# Nanobody Substitutions on a MerR Family Regulator

The target surface covered by this binder is a greasy helical ridge with charged residues at its edges. It belongs to a MerR family transcriptional regulator from Pseudomonadota, a member of a family of bacterial proteins that control gene expression. The binder is a nanobody, a single antibody domain that makes contact through three loops (CDR1, CDR2 and CDR3) and, here, part of its framework. Structures and effects alike were computed, the effects by comparing modelled interfaces; nothing was measured. Residues are numbered sequentially along each chain shown.

Target sequence: MNTTNRTVTPCVVVEEEVQFTLVELSRVCRTDVDQLVTLVMEGVLTPSGEAPERWRFGGATLRRARVALRLSRDLELNAASTALVLDLLDEIDALRSRLRCLGSD

Starting nanobody: QVKLEESGGGLVQAGGSLRLSCAASGRSISSDYMGWFRQTPGKERELVAAIFGPAGGTHYADSVKGRFTISRDNAKSTVYLQMNSLKPEDTAVYYCAAYDPVRRKAYWGPGTQVTVSS

Predicted structure:
Amino acid sequence: MNTTNRTVTPCVVVEEEVQFTLVELSRVCRTDVDQLVTLVMEGVLTPSGEAPERWRFGGATLRRARVALRLSRDLELNAASTALVLDLLDEIDALRSRLRCLGSD
Amino acid sequence: QVKLEESGGGLVQAGGSLRLSCAASGRSISSDYMGWFRQTPGKERELVAAIFGPAGGTHYADSVKGRFTISRDNAKSTVYLQMNSLKPEDTAVYYCAAYDPVRRKAYWGPGTQVTVSS
């Protein structure tokens, strides 16, 4: 059955499927590999994969890594504070996404 | 609830070896990301070596590759750092660290001094 009414678009977040290795992420973020491993050890980043050579970082992790590095460099935040700020930013993004869905007429 | 305690630090001559131990109490560390960091006065703490999860993948800082080996004994809840061919530049306070990826909680030991004389 086809109806000509205003369709509500489902709120689907289309994540980019780009995956980075540890080395690729270090190049894009312009930081050394040891710094990224440190962020993983401190719980700031969470790659998929069981060993560093098999780690893969999604596109959302690229943004998180860049923000984390800036927070550390510019504000000299420790790892716990950096993780908290990033978690809050993620929650803000999630809430904004929900609001866009509710606001679409 | 997890307590980490380092041992094995001390004074050693250049070219010598030390083995650091980090005993964990409170729970199994087999699923944790475990590692060693070091700090010299006036510098930021830097990663030395890490071991990840049950598969035991490892990572080493470039400055210690080929000289240091990290290992884990899950039965003893202990992580080791075997340090060979020590250099005066390795002089630092060495800290054991653990990250529990399930609980998303990080733990640090109080540190042990390693001094390498020329």
């Amino acid at each position: 059955m086809n109806t000509t009414n205003r369709t509500v678009t489902p709120c689907v977040v289309v994540e980019e499927e780009v995956q980075f290795t540890l080395v690729e992420l270090s190049r894009v973020c312009r930081t050394d590999v040891d710094q990224l491993v440190t962020l993983v050890m401190e719980g700031v980043l969470t790659p998929s994969g069981e060993a560093p050579e098999r780690w893969r970082f999604g596109g959302a992790t690229l943004r998180r890594a860049r923000v984390a590095l800036r927070l550390s460099r510019d504000l000299e935040l420790n790892a716990a504070s950096t993780a908290l700020v990033l978690d809050l930013l993620d929650e803000i993004d999630a809430l904004r996404s929900r609001l866009r869905c509710l606001g679409s007429d | 609830q997890v307590k980490l305690e380092e041992s094995g630090g001390g004074l050693v001559q250049a070219g010598g070896s030390l083995r650091l131990s980090c005993a964990a109490s409170g729970r199994s560390i087999s699923s944790d990301y475990m590692g060693w960091f070091r700090q010299t006065p006036g510098k930021e703490r830097e990663l030395v070596a890490a071991i990840f999860g049950p598969a035991g993948g490892t990572h080493y800082a470039d400055s210690v590759k080929g000289r240091f080996t990290i290992s884990r004994d899950n039965a003893k809840s202990t992580v080791y750092l075997q340090m060979n061919s020590l250099k005066p530049e390795d002089t630092a306070v060495y800290y054991c660290a653990a990250y529990d990826p399930v609980r998303r909680k990080a733990y640090w030991g109080p540190g042990t001094q390693v001094t390498v004389s020329s």

In the starting model, the target's M41 was the hub, touched by the binder's Y33 (CDR1), F37 (framework), A50 and F52 (CDR2) and Y99 (CDR3). Around it, binder L47 lay against target V37, and binder F52 also reached target P52 and W55. Two polar links framed this core: binder H59 hydrogen-bonded to target D34, and binder R104 formed a salt bridge with target D87, although target R64, of like charge, lay close by. Each design below was compared with the current lead, which at first was the starting nanobody.

1. The first design carried A55G, in CDR2. The binder's A55 rested against target E50, at the rim of the interface. If A55G was introduced, the predicted verdict for binding was no change, and the starting nanobody stayed the lead. G55 made no steady contact with the target. Alanine offers only a methyl group, so there was probably little to lose here.

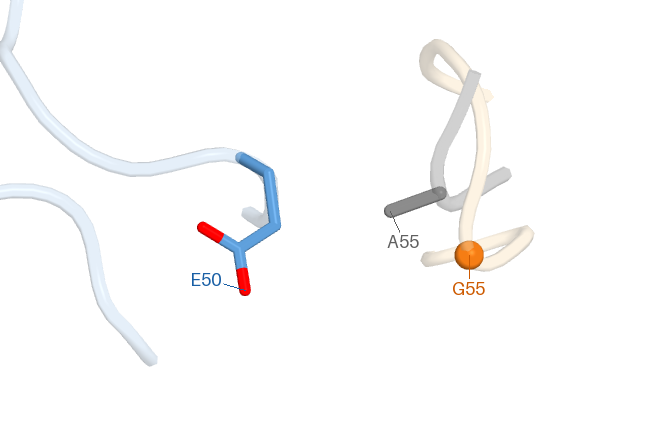
A55G in the binder, with the old side chain in gray, the new one in orange and target residue E50 in blue. The close-ups each come from a single predicted structure, whose polar contacts are dashed; the description keeps to bonds found in a majority of the models.

2. The next design carried A106L, near the end of CDR3. The binder's A106 had no steady contact with the target. The A106L substitution was predicted to enhance affinity for the target, and L106 was carried forward in the new lead. The leucine lay against target E42, a contact alanine had not made. Its larger side chain likely buried more surface, with its carbon chain covering the nonpolar part of the glutamate.

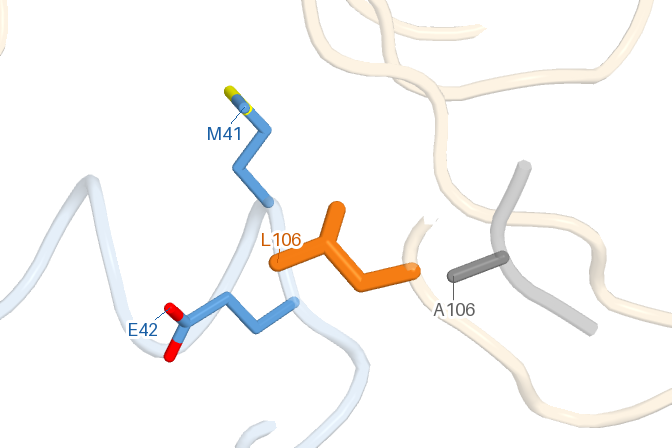
A106L in the binder, beside target residues M41 and E42.

3. This design combined G35H, at the end of CDR1, with Y99R, in CDR3. In the lead, binder G35 only grazed target M41, while binder Y99 lay against target E42 and G43. With G35H/Y99R in place, the current lead was predicted to remain the better binder of the target, by a wide margin. H35 pressed on target M41 and R99 kept both of its predecessor's contacts, but binder F37 lost its hold on target T38 and M41. Histidine is far bulkier than glycine and may have crowded that neighbor, though the pair cannot be separated.

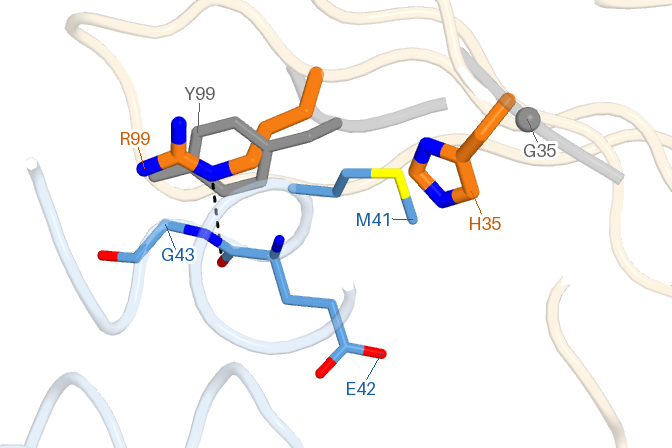
G35H and Y99R in the binder, beside target residues M41, E42 and G43.

4. Here G35F, in CDR1, was joined with F52M, in CDR2. Binder G35 skimmed target M41, whereas binder F52 filled a nonpolar pocket formed by target V37, M41, P52 and W55. If G35F/F52M was introduced, the predicted verdict for binding was severe impairment, and the lead was unchanged. The model could not place this complex reliably, so no new contacts can be read. Exchanging an aromatic ring for a flexible chain at 52 and adding a large ring at 35 may each have contributed.

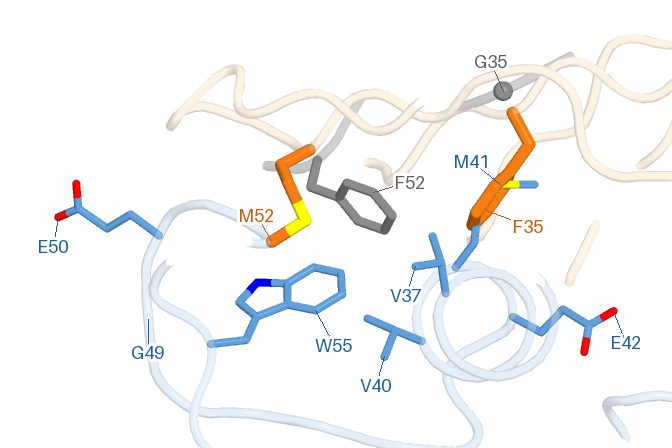
G35F and F52M laid onto the earlier design's pose, near target residues V37, M41 and W55.

5. F52M appeared again, this time with G57W, also in CDR2. Binder F52 held the same four target residues as before, and binder G57 lightly brushed target E50, A51 and P52. The F52M/G57W substitution was predicted to reduce affinity for the target greatly, so F52 and G57 stayed in the lead. Again the modelled placement was too uncertain to give new contacts. Tryptophan is the largest side chain and glycine has none, so crowding is plausible, but the share of each change is unknown.

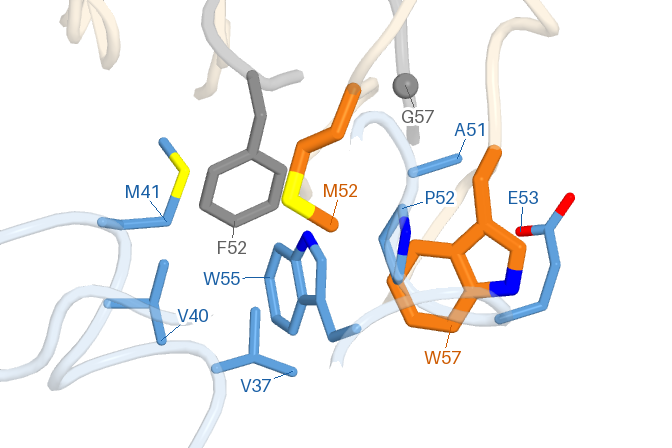
F52M and G57W in the binder, near target residues V37, M41, A51, P52 and W55.

6. This design paired Y33T, in CDR1, with L106V, in CDR3. Binder Y33 lay across target V40 and M41, and binder L106 covered target E42. When Y33T/L106V went ahead, the current lead was predicted to stay the better binder of the target, and it was kept. T33 still touched target M41 but no longer V40, while V106 held on to E42. Both new side chains are smaller than the old ones, so less buried surface is a likely reason, without showing which change cost more.

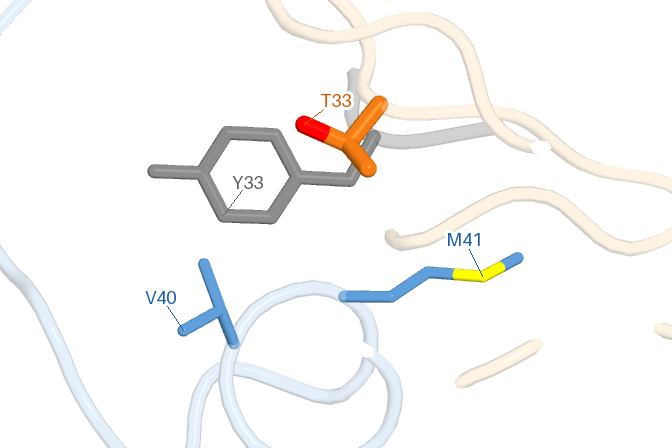
Y33T in the binder, beside target residues V40 and M41.

7. The only change here was G57D, in CDR2. Binder G57 passed close to target E50, A51 and P52 with little real contact. If G57D was introduced, the predicted verdict for binding was marked impairment, and glycine was retained. D57 gained a salt bridge with target R54 and rested on target A51, yet binder F52 lost its contact with target V37. The new charge pair evidently did not compensate in the model; placing a negative charge near the acidic E50 may have been part of the cost.

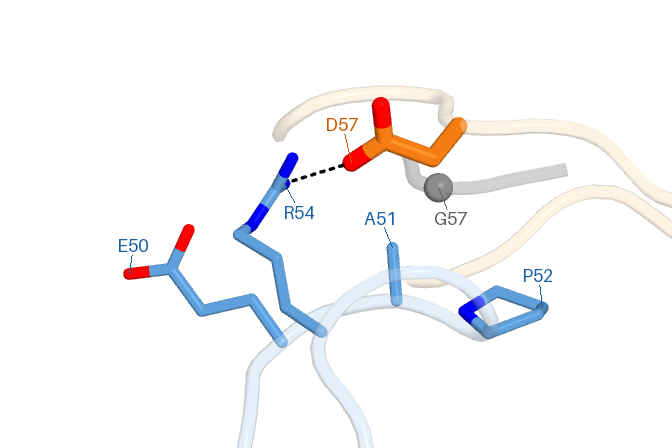
G57D in the binder, beside target residues E50, A51, P52 and R54.

8. Y99I changed the CDR3 tyrosine on its own. Binder Y99 lay against target E42 and G43. The Y99I substitution was predicted to reduce affinity for the target by a large amount, and Y99 remained in the lead. I99 touched target M41 and E42 but not G43. Isoleucine is shorter than tyrosine and lacks its ring, which may explain the lost reach, though the contacts alone hardly account for so steep a fall.

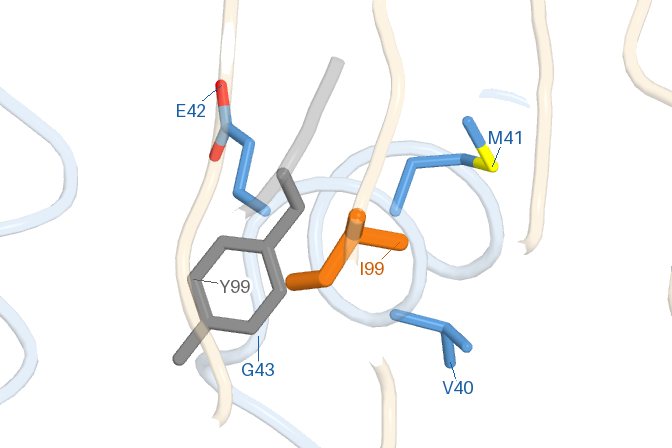
Y99I in the binder, beside target residues V40, M41, E42 and G43.

9. Y33F, in CDR1, was combined with R104Q, in CDR3. Binder Y33 touched target V40 and M41, and binder R104 formed its salt bridge with target D87. If Y33F/R104Q went ahead, the current lead was predicted to outperform it clearly as a binder of the target, so both original residues were kept. No dependable placement emerged from the model. Glutamine carries no charge and cannot form a salt bridge with D87, a likely cost, but the effect of Y33F is not isolated.

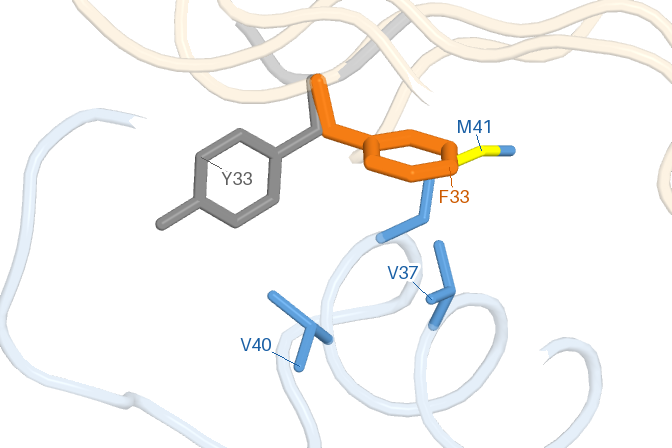
Y33F laid onto the earlier design's pose, near target residues V37, V40 and M41.

10. G57Y put a third side chain at the same CDR2 glycine. Binder G57 made only slight contact with target E50, A51 and P52. The predicted verdict for binding, if G57Y was introduced, was impairment, and G57 stayed. Y57 lay against target A51 and R54 and hydrogen-bonded to R54, but the salt bridge between binder R104 and target D87 disappeared. The bulky ring may have shifted the binder slightly, trading a core link for one at the edge.

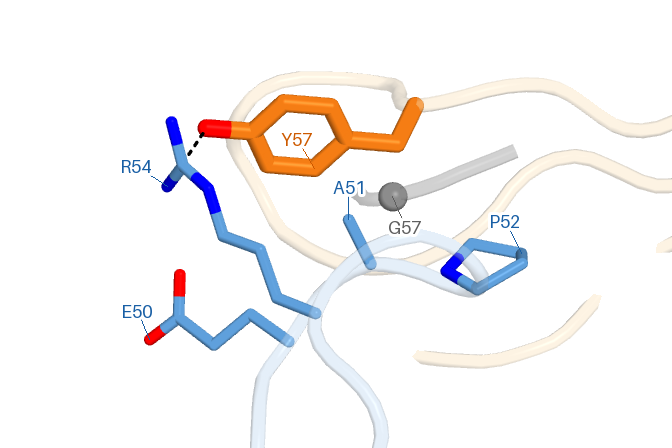
G57Y in the binder, beside target residues E50, A51, P52 and R54.

11. This design carried Y33N, in CDR1, and K105S, in CDR3. Binder Y33 covered target V40 and M41, and binder K105 had no steady contact. The Y33N/K105S substitution was predicted to enhance affinity for the target, and both changes joined L106 in the new lead. N33 hydrogen-bonded to the backbone of target V40 and still touched M41, while S105 just met target A80. Binder R104 also gained target A83, and binder L106 gained M41. Asparagine's polar side chain probably suits the exposed backbone, but the two changes were not tested apart.

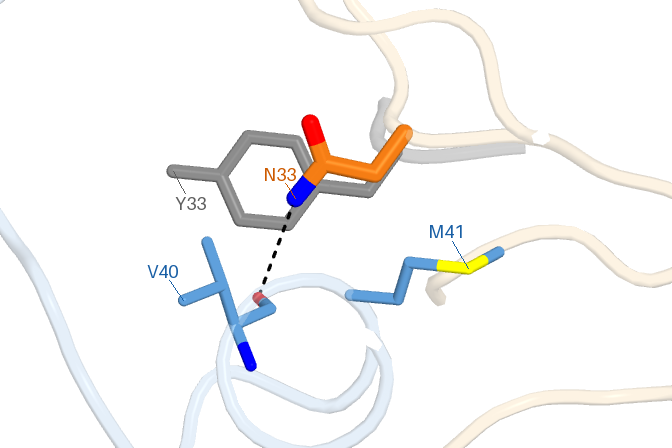
Y33N in the binder, beside target residues V40 and M41.

12. H59I replaced the histidine at the end of CDR2. Binder H59 hydrogen-bonded to target D34 and lay against target V37 and P52. With H59I in place, the current lead was predicted to be the better binder of the target, and H59 was kept. I59 held V37 and P52 but lost the hydrogen bond, and binder N33 lost its contacts with target V40 and M41. A purely nonpolar side chain cannot satisfy the acidic D34, which is a likely reason.

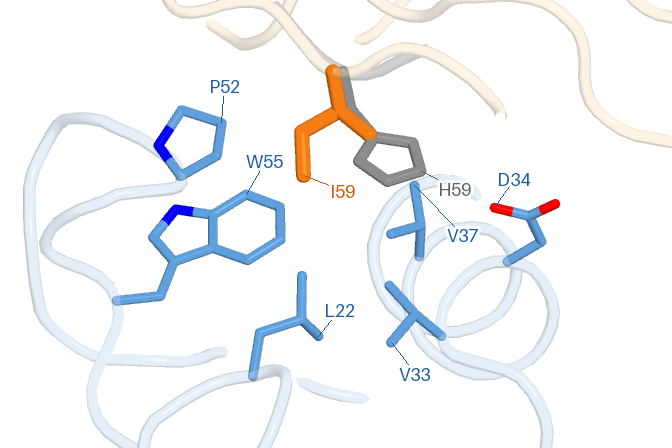
H59I in the binder, near target residues D34, V37 and P52.

13. H59K tested the same position with a charged side chain. Binder H59 had the contacts just described, with target D34, V37 and P52. If H59K was introduced, the predicted verdict for binding was impairment, so histidine stayed. K59 also kept V37 and P52, but no link to D34 appeared in the model, even though lysine's charge is opposite to that of aspartate. As with isoleucine, the missing polar contact is the likeliest cause.

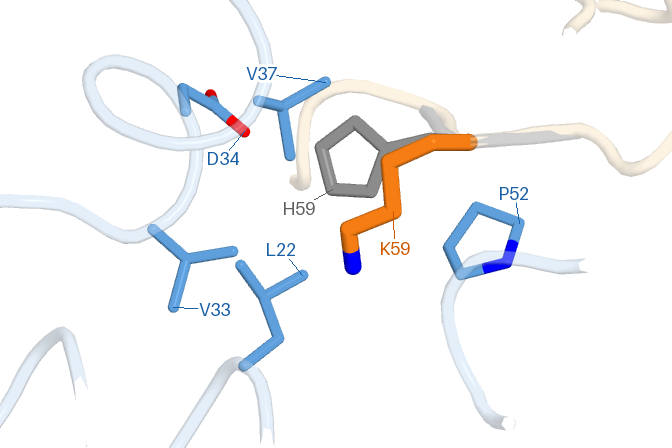
H59K in the binder, near target residues D34, V37 and P52.

14. Y99L and S105N, both in CDR3, were tried together. Binder Y99 now touched target M41, E42 and G43, and binder S105 lightly met target A80. The Y99L/S105N substitution was predicted to be neutral with respect to affinity for the target, and the lead was left as it was. L99 kept all three contacts, while N105 had none that held. A few contacts made by binder L47, A50 and H59 also vanished. Leucine's size and nonpolar character probably let it stand in for much of the tyrosine.

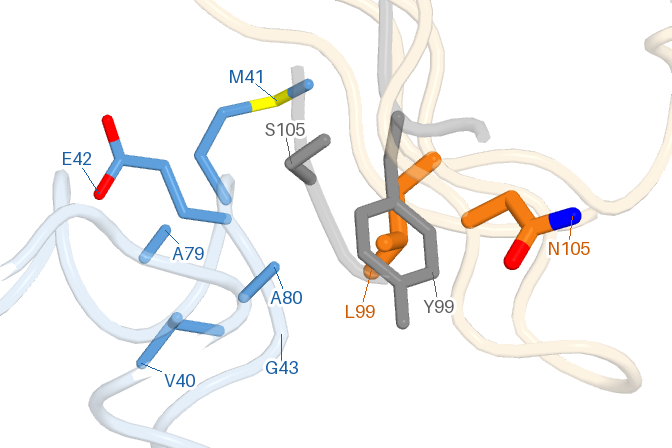
Y99L and S105N in the binder, near target residues M41, E42, G43 and A80.

15. F52S, in CDR2, was joined with R104W, in CDR3. Binder F52 touched target V37, V40, M41, P52 and W55; binder R104 paired with target D87 and lay against A83, with the like-charged R64 nearby. If F52S/R104W went ahead, the current lead was predicted to be much the better binder of the target, and it was retained. The model gave no trustworthy placement. Serine is small and polar where the pocket is greasy, and tryptophan cannot replace arginine's charge, so either loss could have contributed.

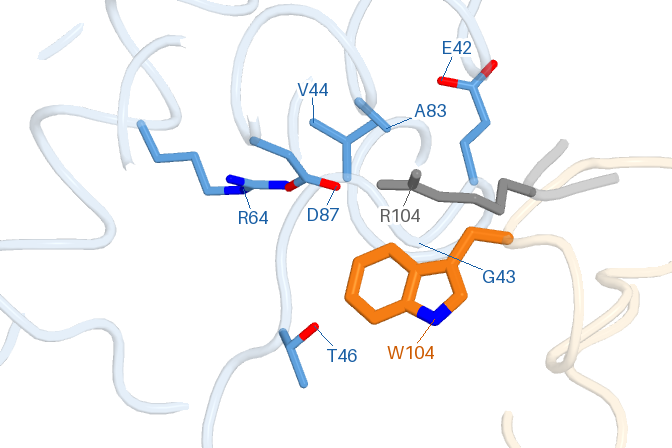
R104W laid onto the earlier design's pose, near target residues R64, A83 and D87.

16. M34A shortened a CDR1 side chain. Binder M34 made only glancing contact with target M41. If M34A was introduced, the predicted verdict for binding was no change, and M34 stayed in the lead. A34 met M41 just as lightly, although binder R104 lost its contact with target A83. A residue that contributes so little contact can probably be trimmed at little cost.

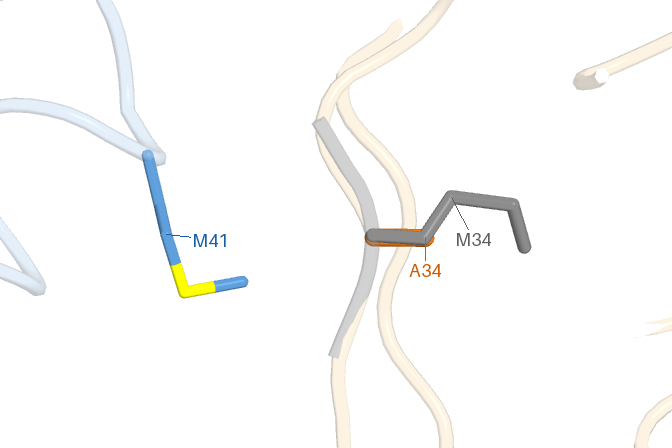
M34A in the binder, beside target residue M41.

17. The last design carried N33W and M34W, neighbors in CDR1. Binder N33 hydrogen-bonded to the backbone of target V40 and touched M41, which M34 only grazed. The N33W/M34W substitution was predicted to reduce affinity for the target drastically, and the lead stood. W33 lay against V40 and M41 without the hydrogen bond, and W34 still only grazed M41. Binder L47, A50 and F52 each lost a target contact. Two very large side chains side by side may have pushed the loop out of place, though their effects cannot be divided.

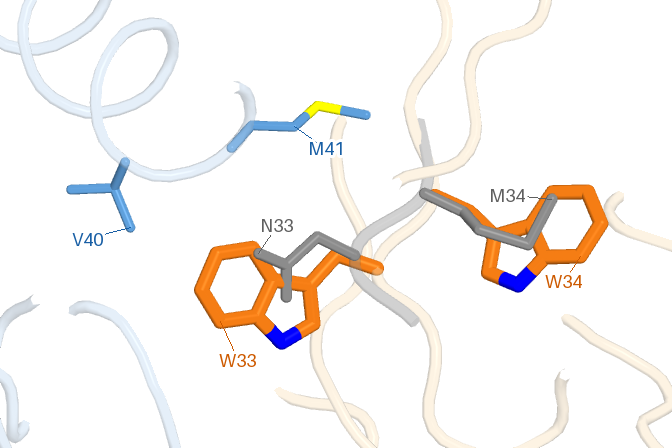
N33W and M34W in the binder, beside target residues V40 and M41.

The overall best was therefore the lead from design 11, which carries Y33N, K105S and A106L. It was predicted to bind far better than the starting nanobody, with moderate confidence in its modelled interface.

Final nanobody: QVKLEESGGGLVQAGGSLRLSCAASGRSISSDNMGWFRQTPGKERELVAAIFGPAGGTHYADSVKGRFTISRDNAKSTVYLQMNSLKPEDTAVYYCAAYDPVRRSLYWGPGTQVTVSS

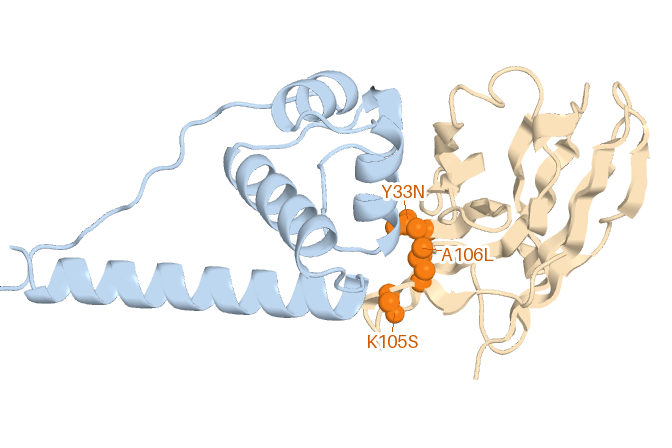
The whole final complex, with the target in pale blue, the binder in pale orange and the side chains that differ from the start as orange spheres.

What does this target want from a binder? The predictions favor a nonpolar center built around target M41, with polar links at its edges. At binder position 52 they favor phenylalanine, which fills the pocket between target V37, M41, P52 and W55; methionine and serine fared badly, though always alongside another change. At 59 they favor histidine, the only residue tried there that kept the hydrogen bond to target D34. At 104 they favor arginine facing target D87, again with the caution that its replacements came in pairs.

At 106, leucine was predicted to be better than alanine, covering target E42. At 33, asparagine looks promising for its hydrogen bond to the backbone of target V40, but it was tested only with K105S. Position 99 seems to need a side chain that reaches target M41, E42 and G43: tyrosine does so, leucine appears tolerated, and isoleucine does not suit.

The predictions also advise against filling tight spots. Every side chain tried at G57 came out worse, even those that gained a link to target R54, and bulk at G35 coincided with large losses. Positions 34 and 55 tolerated trimming and seem to offer little to gain from it. A new contact at the rim is worth little, it appears, if it disturbs the core around M41.